Side-chain swaps in a nanobody against a Pseudomonas immunity protein

The starting design is a 122-residue nanobody modelled against a largely helical patch of an immunity protein 30 domain-containing protein from Pseudomonas. All structures and binding changes here are computed rather than measured, reflecting how a structure prediction model rates each variant's interface.

Target: MKSDALTDTLLKLENAFNDSGEGAVRRIDACIAEVAQLADPASIGPLLSLLDDEAEYDVVMYSLIHAAEHFADPVYVPALLAALPGLLEHSPRWAQVLFTRVLNSEPARLEMVRALREAAAAVKAAALELANSINQQSPEFLAKTMVILVAAQPAA

Starting nanobody: QVQLVESGGGLVQAGGSLRLSCAASGLTVSNYILGWFRQAPGKEREFVAAINRGGVTGYADSVKGRFTISRDNSKNTQYLQMNSLKPEDTAVYYCAAIGVVPVPGVEFPGYWGQGTQVTVSS

This is the structural model for those sequences.
């Protein structure tokens, strides 16, 4: 029953994002903590969907990220990959932050390589775009991004 | 038609050196990220070394300090200098060229050589 508790708690979080003003960060953080306490992997996609390049409070964006990243790599990384096409379209800055955080963790990076081999074309395209952007901006990532570039390629 | 052709593989004693070459035709190597991968019997293909268009290099931890990737744009060729070779370096080595500019209707193009055997005896 995936459901009712997660759905209700995500709605509360969404309402907290729409309720600006005094105390907004504290209210949003409390709602994120409630979602995290459910420990439901189905929360990962919705949490990431709330990332916003134009957000007033970066600290809240990192709270969303930390709540999603709390899940183990074999759970988190495939969910992140599935979210990448949407993130790249709507919140490309945060997509790059999330992607870079995976690249900087060897276990997470290896899980991303594994998951990309079987990923849908749109997911592979998003990962390739992010890896190329990182290579242009931060060439010291080359060893980390090269394995991503290869994993997302069609077989030769 | 794109071709990547590896050469320079062979049998060598542990502690020895080899230099692999990968000559390209049908593409200009300066437009690509270039690299080497290797595959030992019964294992997955693994990353060895890469060099980007600006000359920045990256290496797998297992080969850092022993292997050096380079390229010569005038000869349209990349190289892998392998020093202090160990039996665990035994593998088929593949060169690669990975496109960095999206091509509409095609993901990023990637090209591979046919491989050259390196065997390091103890």
């Amino acid at each position: 029953m995936k459901s009712d508790a997660l759905t209700d708690t995500l709605l509360k979080l969404e309402n907290a994002f729409n309720d600006s003003g005094e105390g907004a960060v504290r209210r949003i953080d409390a709602c994120i903590a409630e979602v995290a306490q459910l420990a439901d992997p189905a929360s990962i996609g919705p949490l990431l969907s709330l990332l916003d390049d134009e957000a007033e409070y970066d600290v809240v964006m990192y709270s969303l990220i930390h709540a999603a990243e709390h899940f183990a790599d074999p759970v988190y990384v495939p969910a992140l990959l599935a979210a990448l096409p949407g993130l790249l379209e709507h919140s490309p800055r945060w997509a790059q932050v999330l992607f870079t955080r995976v690249l900087n963790s060897e276990p997470a990076r290896l899980e991303m390589v594994r998951a990309l081999r079987e990923a849908a074309a749109a997911v592979k395209a998003a990962a390739l775009e992010l890896a190329n952007s990182i290579n242009q901006q931060s060439p010291e990532f080359l060893a980390k991004t090269m394995v991503i570039l290869v994993a997302a390629q069609p077989a030769a | 038609q794109v071709q990547l052709v590896e050469s320079g593989g062979g049998l060598v004693q542990a502690g020895g050196s080899l230099r692999l070459s990968c000559a390209a035709s049908g593409l200009t190597v300066s437009n690509y990220i270039l690299g080497w991968f290797r595959q030992a019997p019964g294992k997955e293909r693994e990353f060895v070394a890469a060099i980007n268009r600006g000359g920045v290099t990256g290496y797998a931890d297992s080969v850092k300090g022993r292997f050096t990737i380079s390229r010569d744009n005038s000869k349209n060729t990349q190289y892998l200098q392998m020093n202090s070779l160990k039996p665990e370096d035994t593998a088929v080595y593949y060169c690669a060229a990975i496109g960095v500019v999206p091509v509409p209707g095609v993901e990023f193009p990637g090209y591979w050589g046919q491989g050259t055997q390196v065997t390091v005896s103890s």

Numbering runs sequentially along each chain. Target Met146 lies among the binder's Ile33, Phe37, Phe47, Ala50 and Ile98, and framework residues Phe37 and Trp112 cover target Val150. Of the binder's three variable loops, CDR2 rests on target Pro139 and Leu142. CDR3 reaches target Leu128 and Asn132, and its backbone hydrogen-bonds to target Gln153. Each mutant is made from, and compared with, the best design so far, called the working design.

1. Introducing E107K/G110A leaves predicted affinity essentially unchanged. Binder position 107 only grazes the target with either charge. Ala110 packs against target Gln153, replacing the backbone hydrogen bond made by glycine. Neither swap is kept.

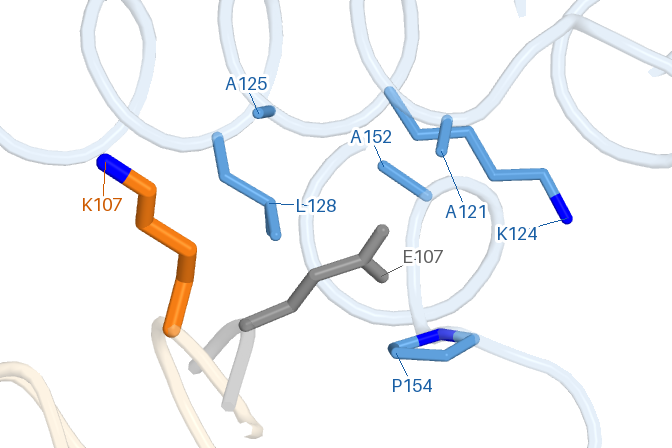
E107K near target Ala121, Ala125, Leu128 and Pro154, with the old side chain gray, the new one orange and target residues blue. Throughout, dashed lines are the polar contacts of just the one model drawn; the text follows the consensus of the predictions, so the two can differ.

2. For Y59L/G99L/F108L/G110K, the prediction is no real departure from the working design, which stays. Lys110 hydrogen-bonds to the backbone of target Val150 and Gln153, but Leu108 gives up phenylalanine's contacts with target Leu128 and Gln153. Gains and losses may cancel, while positions 59 and 99 remain peripheral.

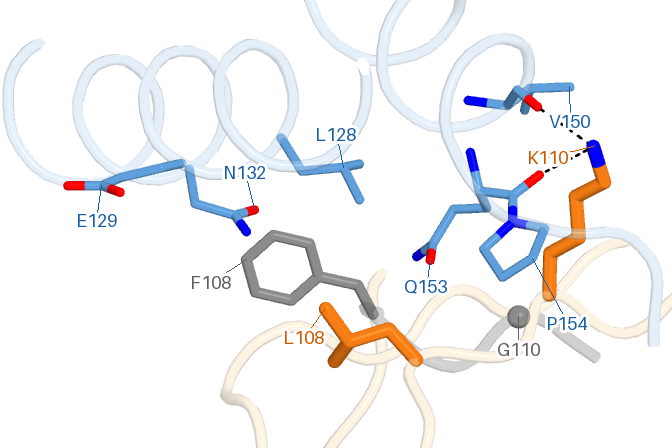
G110K and F108L with target Leu128, Val150, Gln153 and Pro154.

3. I33L/G110K is expected to leave binding about the same. Leu33 keeps target Met146 and adds Leu142, while Lys110 engages Val150 and the target's tail from Gln153 to Ala156. The added contacts bring no evident benefit, and the swaps are dropped.

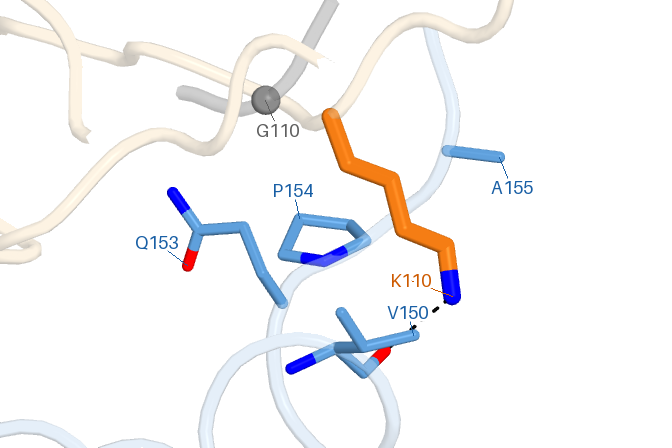
G110K with target Val150, Gln153, Pro154 and Ala155.

4. Making L34F/I51L/T57S/G99A has no appreciable effect on computed affinity. All four positions merely brush the target before and after, which may explain their tolerance. The working design stands.

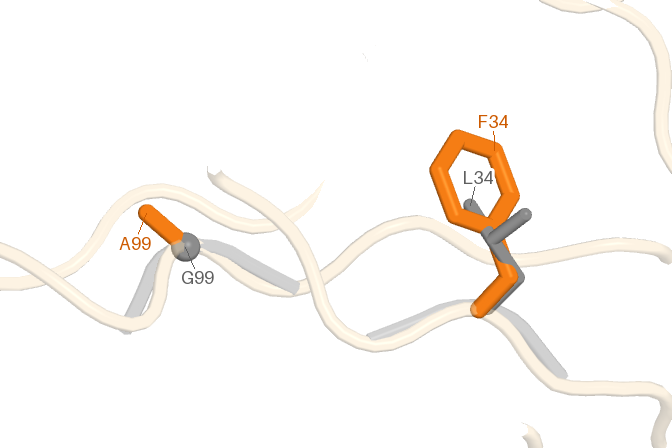
G99A and L34F, with no target residue near enough to draw.

5. G35E/V100I/P109R brings a steep predicted decline and is discarded. The mutant cannot be placed reliably on the target, so its contacts are unknown. Gly35 lay beside target Met146, where a glutamate could bury charge in a nonpolar cluster, but the swaps near target Asn132 and Gln153 may contribute.

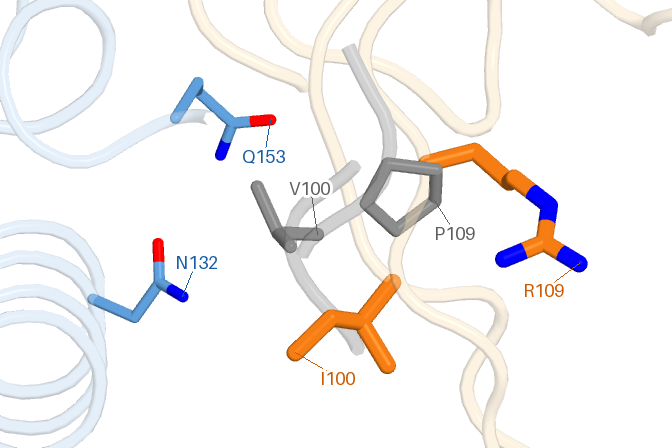
V100I and P109R laid onto the earlier design's pose, with target Asn132 and Gln153.

6. I98V/G110A is predicted to strengthen binding. The smaller Val98 still meets target Met146 and Leu149. Ala110 adds packing against target Gln153 and, unlike in mutant 1, retains the backbone hydrogen bond. The pair may fit more snugly, though neither swap is tested alone. This becomes the working design.

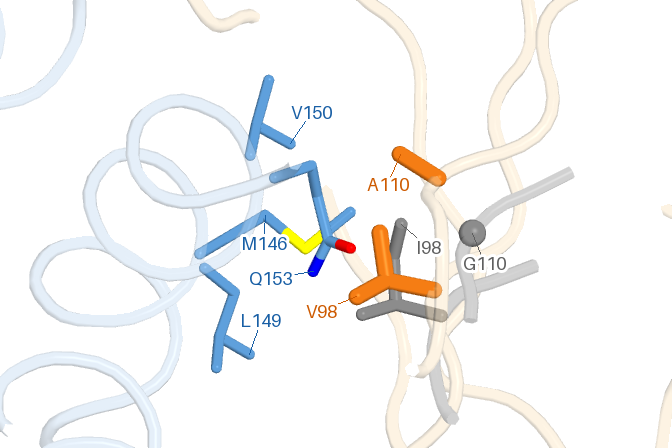
I98V and G110A with target Met146, Leu149, Val150 and Gln153.

7. Introducing I33T/L34I/I51G lowers predicted affinity. In the working design Ile33 spans target Leu142 and Met146, whereas the smaller, more polar threonine holds only Met146. Lost nonpolar packing is a plausible cause, although positions 34 and 51, both marginal to the interface, could affect the nanobody's fold. The mutant is set aside.

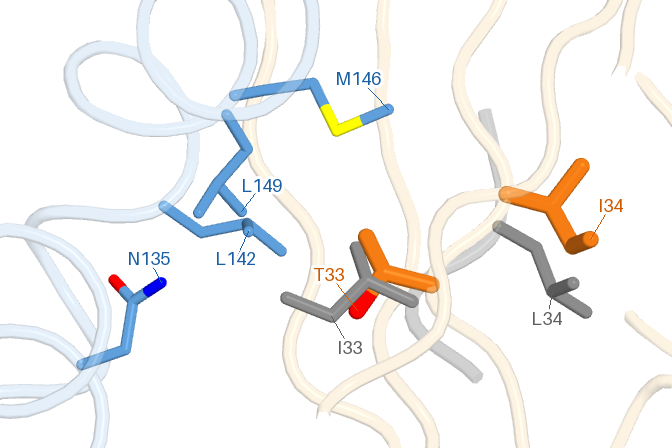
I33T and L34I with target Leu142, Met146 and Leu149.

8. For I33G/I51L/P109G/A110S, computed affinity falls far below that of the working design. Gly33 has no side chain to cover target Leu142 and Met146, probably leaving a gap. The backbone hydrogen bond to target Gln153 is lost at position 110 and gained at 109, while Leu51 stays peripheral. Nothing carries forward.

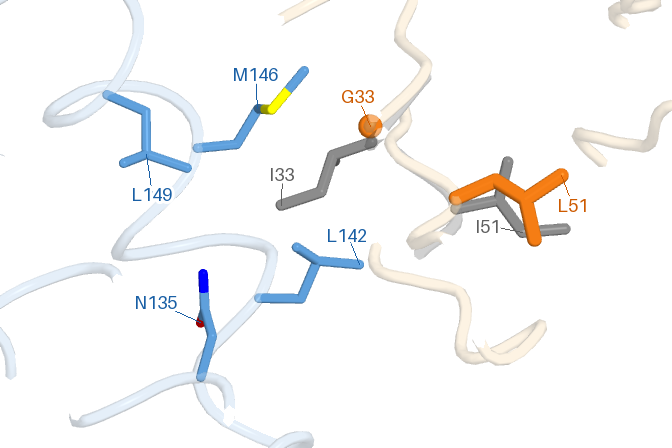
I33G and I51L with target Leu142, Met146 and Leu149.

9. P104G/P109E is expected to leave binding much as it is. Gly104 skims target Glu129, and Glu109 finds no lasting partner. Binder Phe108 gains packing against target Leu128 and Leu149 without apparent net benefit, so the working design stays.

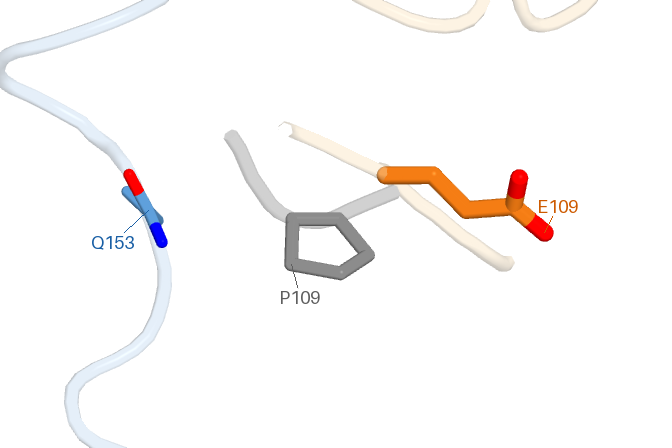
P109E with target Gln153.

10. Putting G35L/A50V/I51L/F108K into the binder sharply reduces predicted affinity, and the mutant is dropped. No dependable model of the complex emerges. Larger side chains at 35 and 50 might crowd target Met146 and Leu142, but the loss of binder Phe108 clouds that reading.

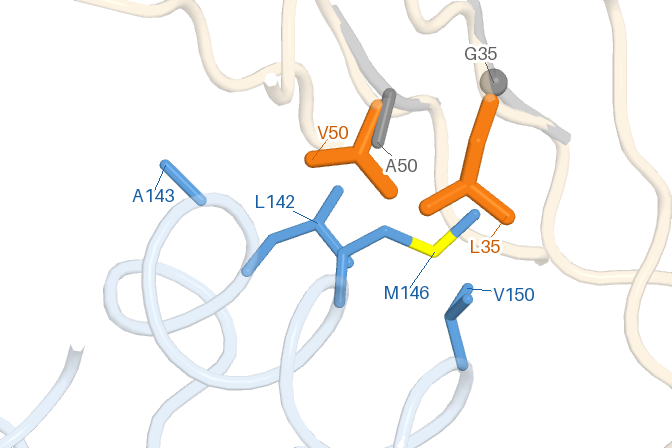
A50V and G35L laid onto the earlier design's pose, with target Leu142, Ala143, Met146 and Val150.

11. I33V/V56S/V100A/P109G gives a predicted improvement over the working design. Val33 keeps target Met146 and trades Leu142 for Leu149. Ala100 also meets target Leu149 and forms a backbone hydrogen bond to Asn132, while Gly109 forms one to target Gln153. Ser56 loosens the contact with target Pro139. Smaller residues may let the CDR3 backbone approach these amide side chains, though no swap can be credited alone. All four carry forward.

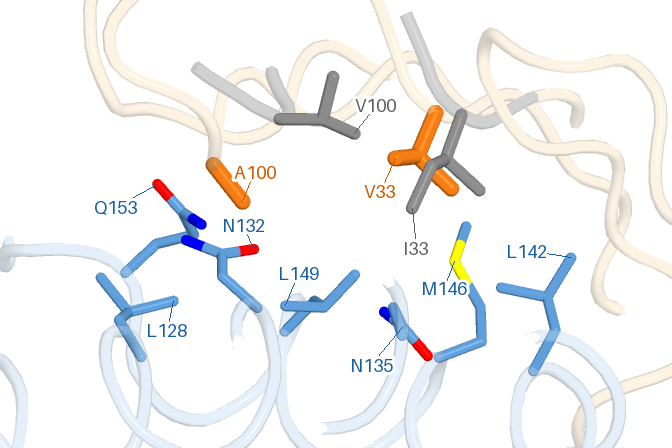
I33V and V100A with target Asn132, Leu142, Met146 and Leu149.

12. S56I/G58A/G99V is expected to weaken binding and is not kept. Ile56 regains target Pro139, Ala58 presses on target Leu142 and Ala143, and Val99 has no stable contact. Meanwhile binder Val33 loses target Leu149 and binder Asn52 loses target Leu142, suggesting that added bulk in CDR2 shifts the nanobody's seating.

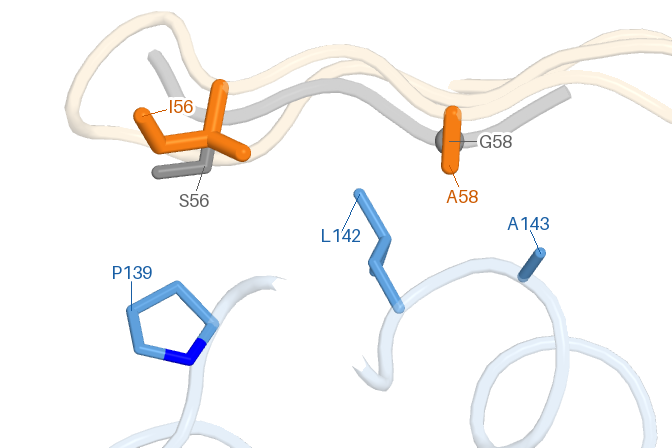
G58A and S56I with target Pro139, Leu142 and Ala143.

13. Introducing N52S/R53Q/G99L raises predicted affinity, giving a new working design. Leu99 gains a backbone hydrogen bond to target Gln153, Ser52 eases away from target Leu142, and position 53 remains out of contact. However, binder Val98 loses target Met146, and binder Ala100 loses its bond to target Asn132. The contacts do not fully explain the gain.

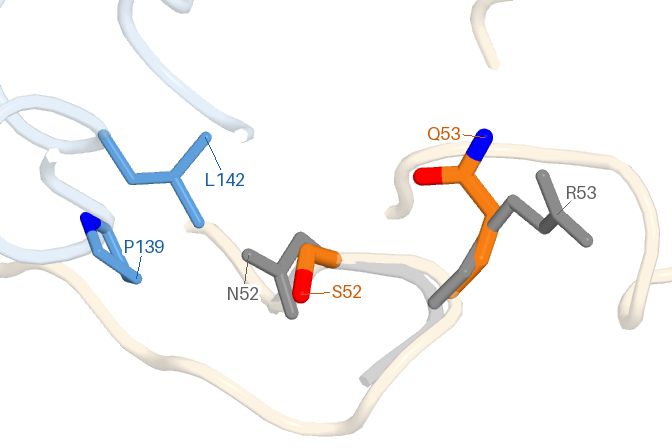
N52S and R53Q with target Pro139 and Leu142.

14. With V103I/E107P, modelled affinity stays level with the working design. Neither position holds a steady target contact before or after, so the interface probably feels little difference. The swaps are not adopted.

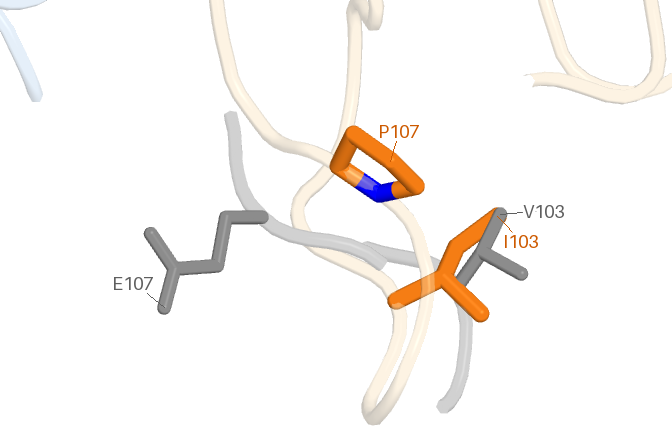
V103I and E107P, with no target residue near enough to draw.

15. G35R/I51L/Y59N is predicted to weaken binding greatly and is discarded. Again the nanobody finds no reliable placement. Acidic, nonpolar and basic replacements for Gly35 now share this result. Each comes with other swaps, but together they suggest too little room for a large side chain beside target Met146.

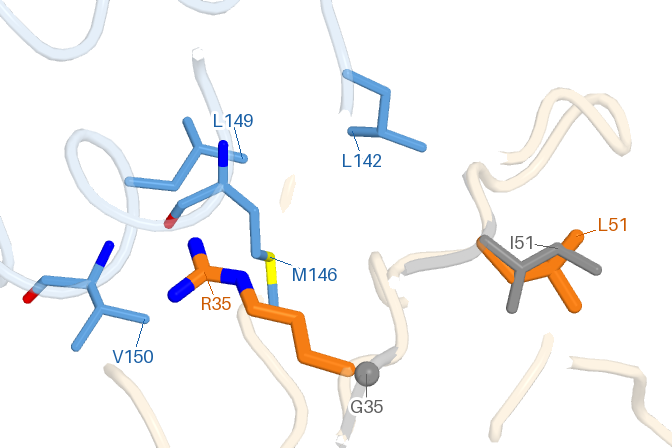
G35R and I51L laid onto the earlier design's pose, with target Leu142, Met146, Leu149 and Val150.

16. Making S56N/G58E/A100N/F108V cuts computed affinity severely, so the working design stays. Asn56 meets target Pro139 and Asn100 hydrogen-bonds to target Asn132, but Val108 loses the ring's packing against target Leu128 and Pro154. Glu58 lies against target Glu140, Leu142 and Ala143, where crowding and like charges may both be costly. As in mutant 12, binder Val33 loses target Leu149.

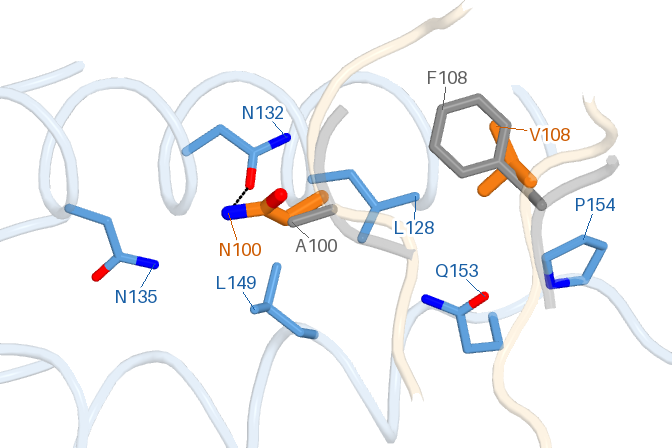
A100N and F108V with target Leu128, Asn132, Leu149 and Pro154.

17. For L34I/G58S, the prediction is a large decline, and neither swap is kept. Ser58 contacts target Leu142 and Ala143, hydrogen-bonding to the latter's backbone. Across the interface, binder Leu99 loses its bond to target Gln153 and binder Ala100 leaves target Leu149. A side chain at 58 again seems to disturb distant contacts, although L34I, also present in mutant 7, may share responsibility.

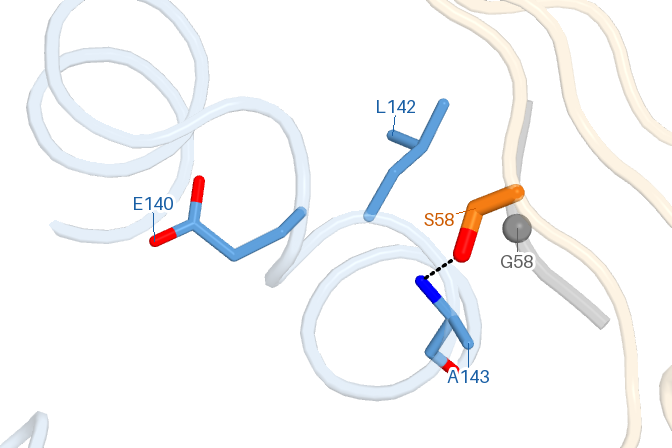
G58S with target Glu140, Leu142 and Ala143.

The best design overall is mutant 13, which carries I33V/N52S/R53Q/V56S/I98V/G99L/V100A/P109G/G110A. It is predicted to bind far better than the start, with a confidently modelled interface.

Final nanobody: QVQLVESGGGLVQAGGSLRLSCAASGLTVSNYVLGWFRQAPGKEREFVAAISQGGSTGYADSVKGRFTISRDNSKNTQYLQMNSLKPEDTAVYYCAAVLAVPVPGVEFGAYWGQGTQVTVSS

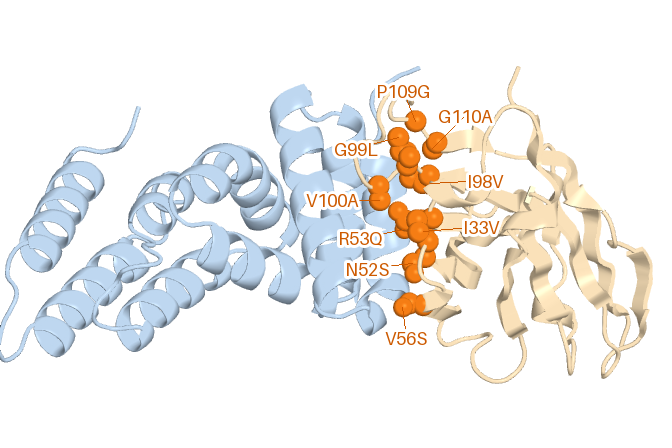
The whole final complex, with the target pale blue, the binder pale orange and side chains that differ from the start as orange spheres.

The predictions favor a close nonpolar fit around target Met146, Leu149 and Val150. Binder Phe37, Phe47 and Trp112, never varied here, supply aromatic surface, and compact Val33, Ala50, Val98 and Ala100 fill in around them. CDR3 does best offering backbone hydrogen bonds to target Gln153 from Leu99 and Gly109, with a small Ala110 alongside and the ring of Phe108 against target Leu128 and Pro154.

Although every swap comes in combination, the predictions also favor keeping glycine at binder positions 35 and 58 and avoiding glycine or a polar residue at 33. Extra contacts with the target's tail show no predicted advantage, and extra bulk against target Leu142 and Ala143 repeatedly accompanies lost packing on Leu149.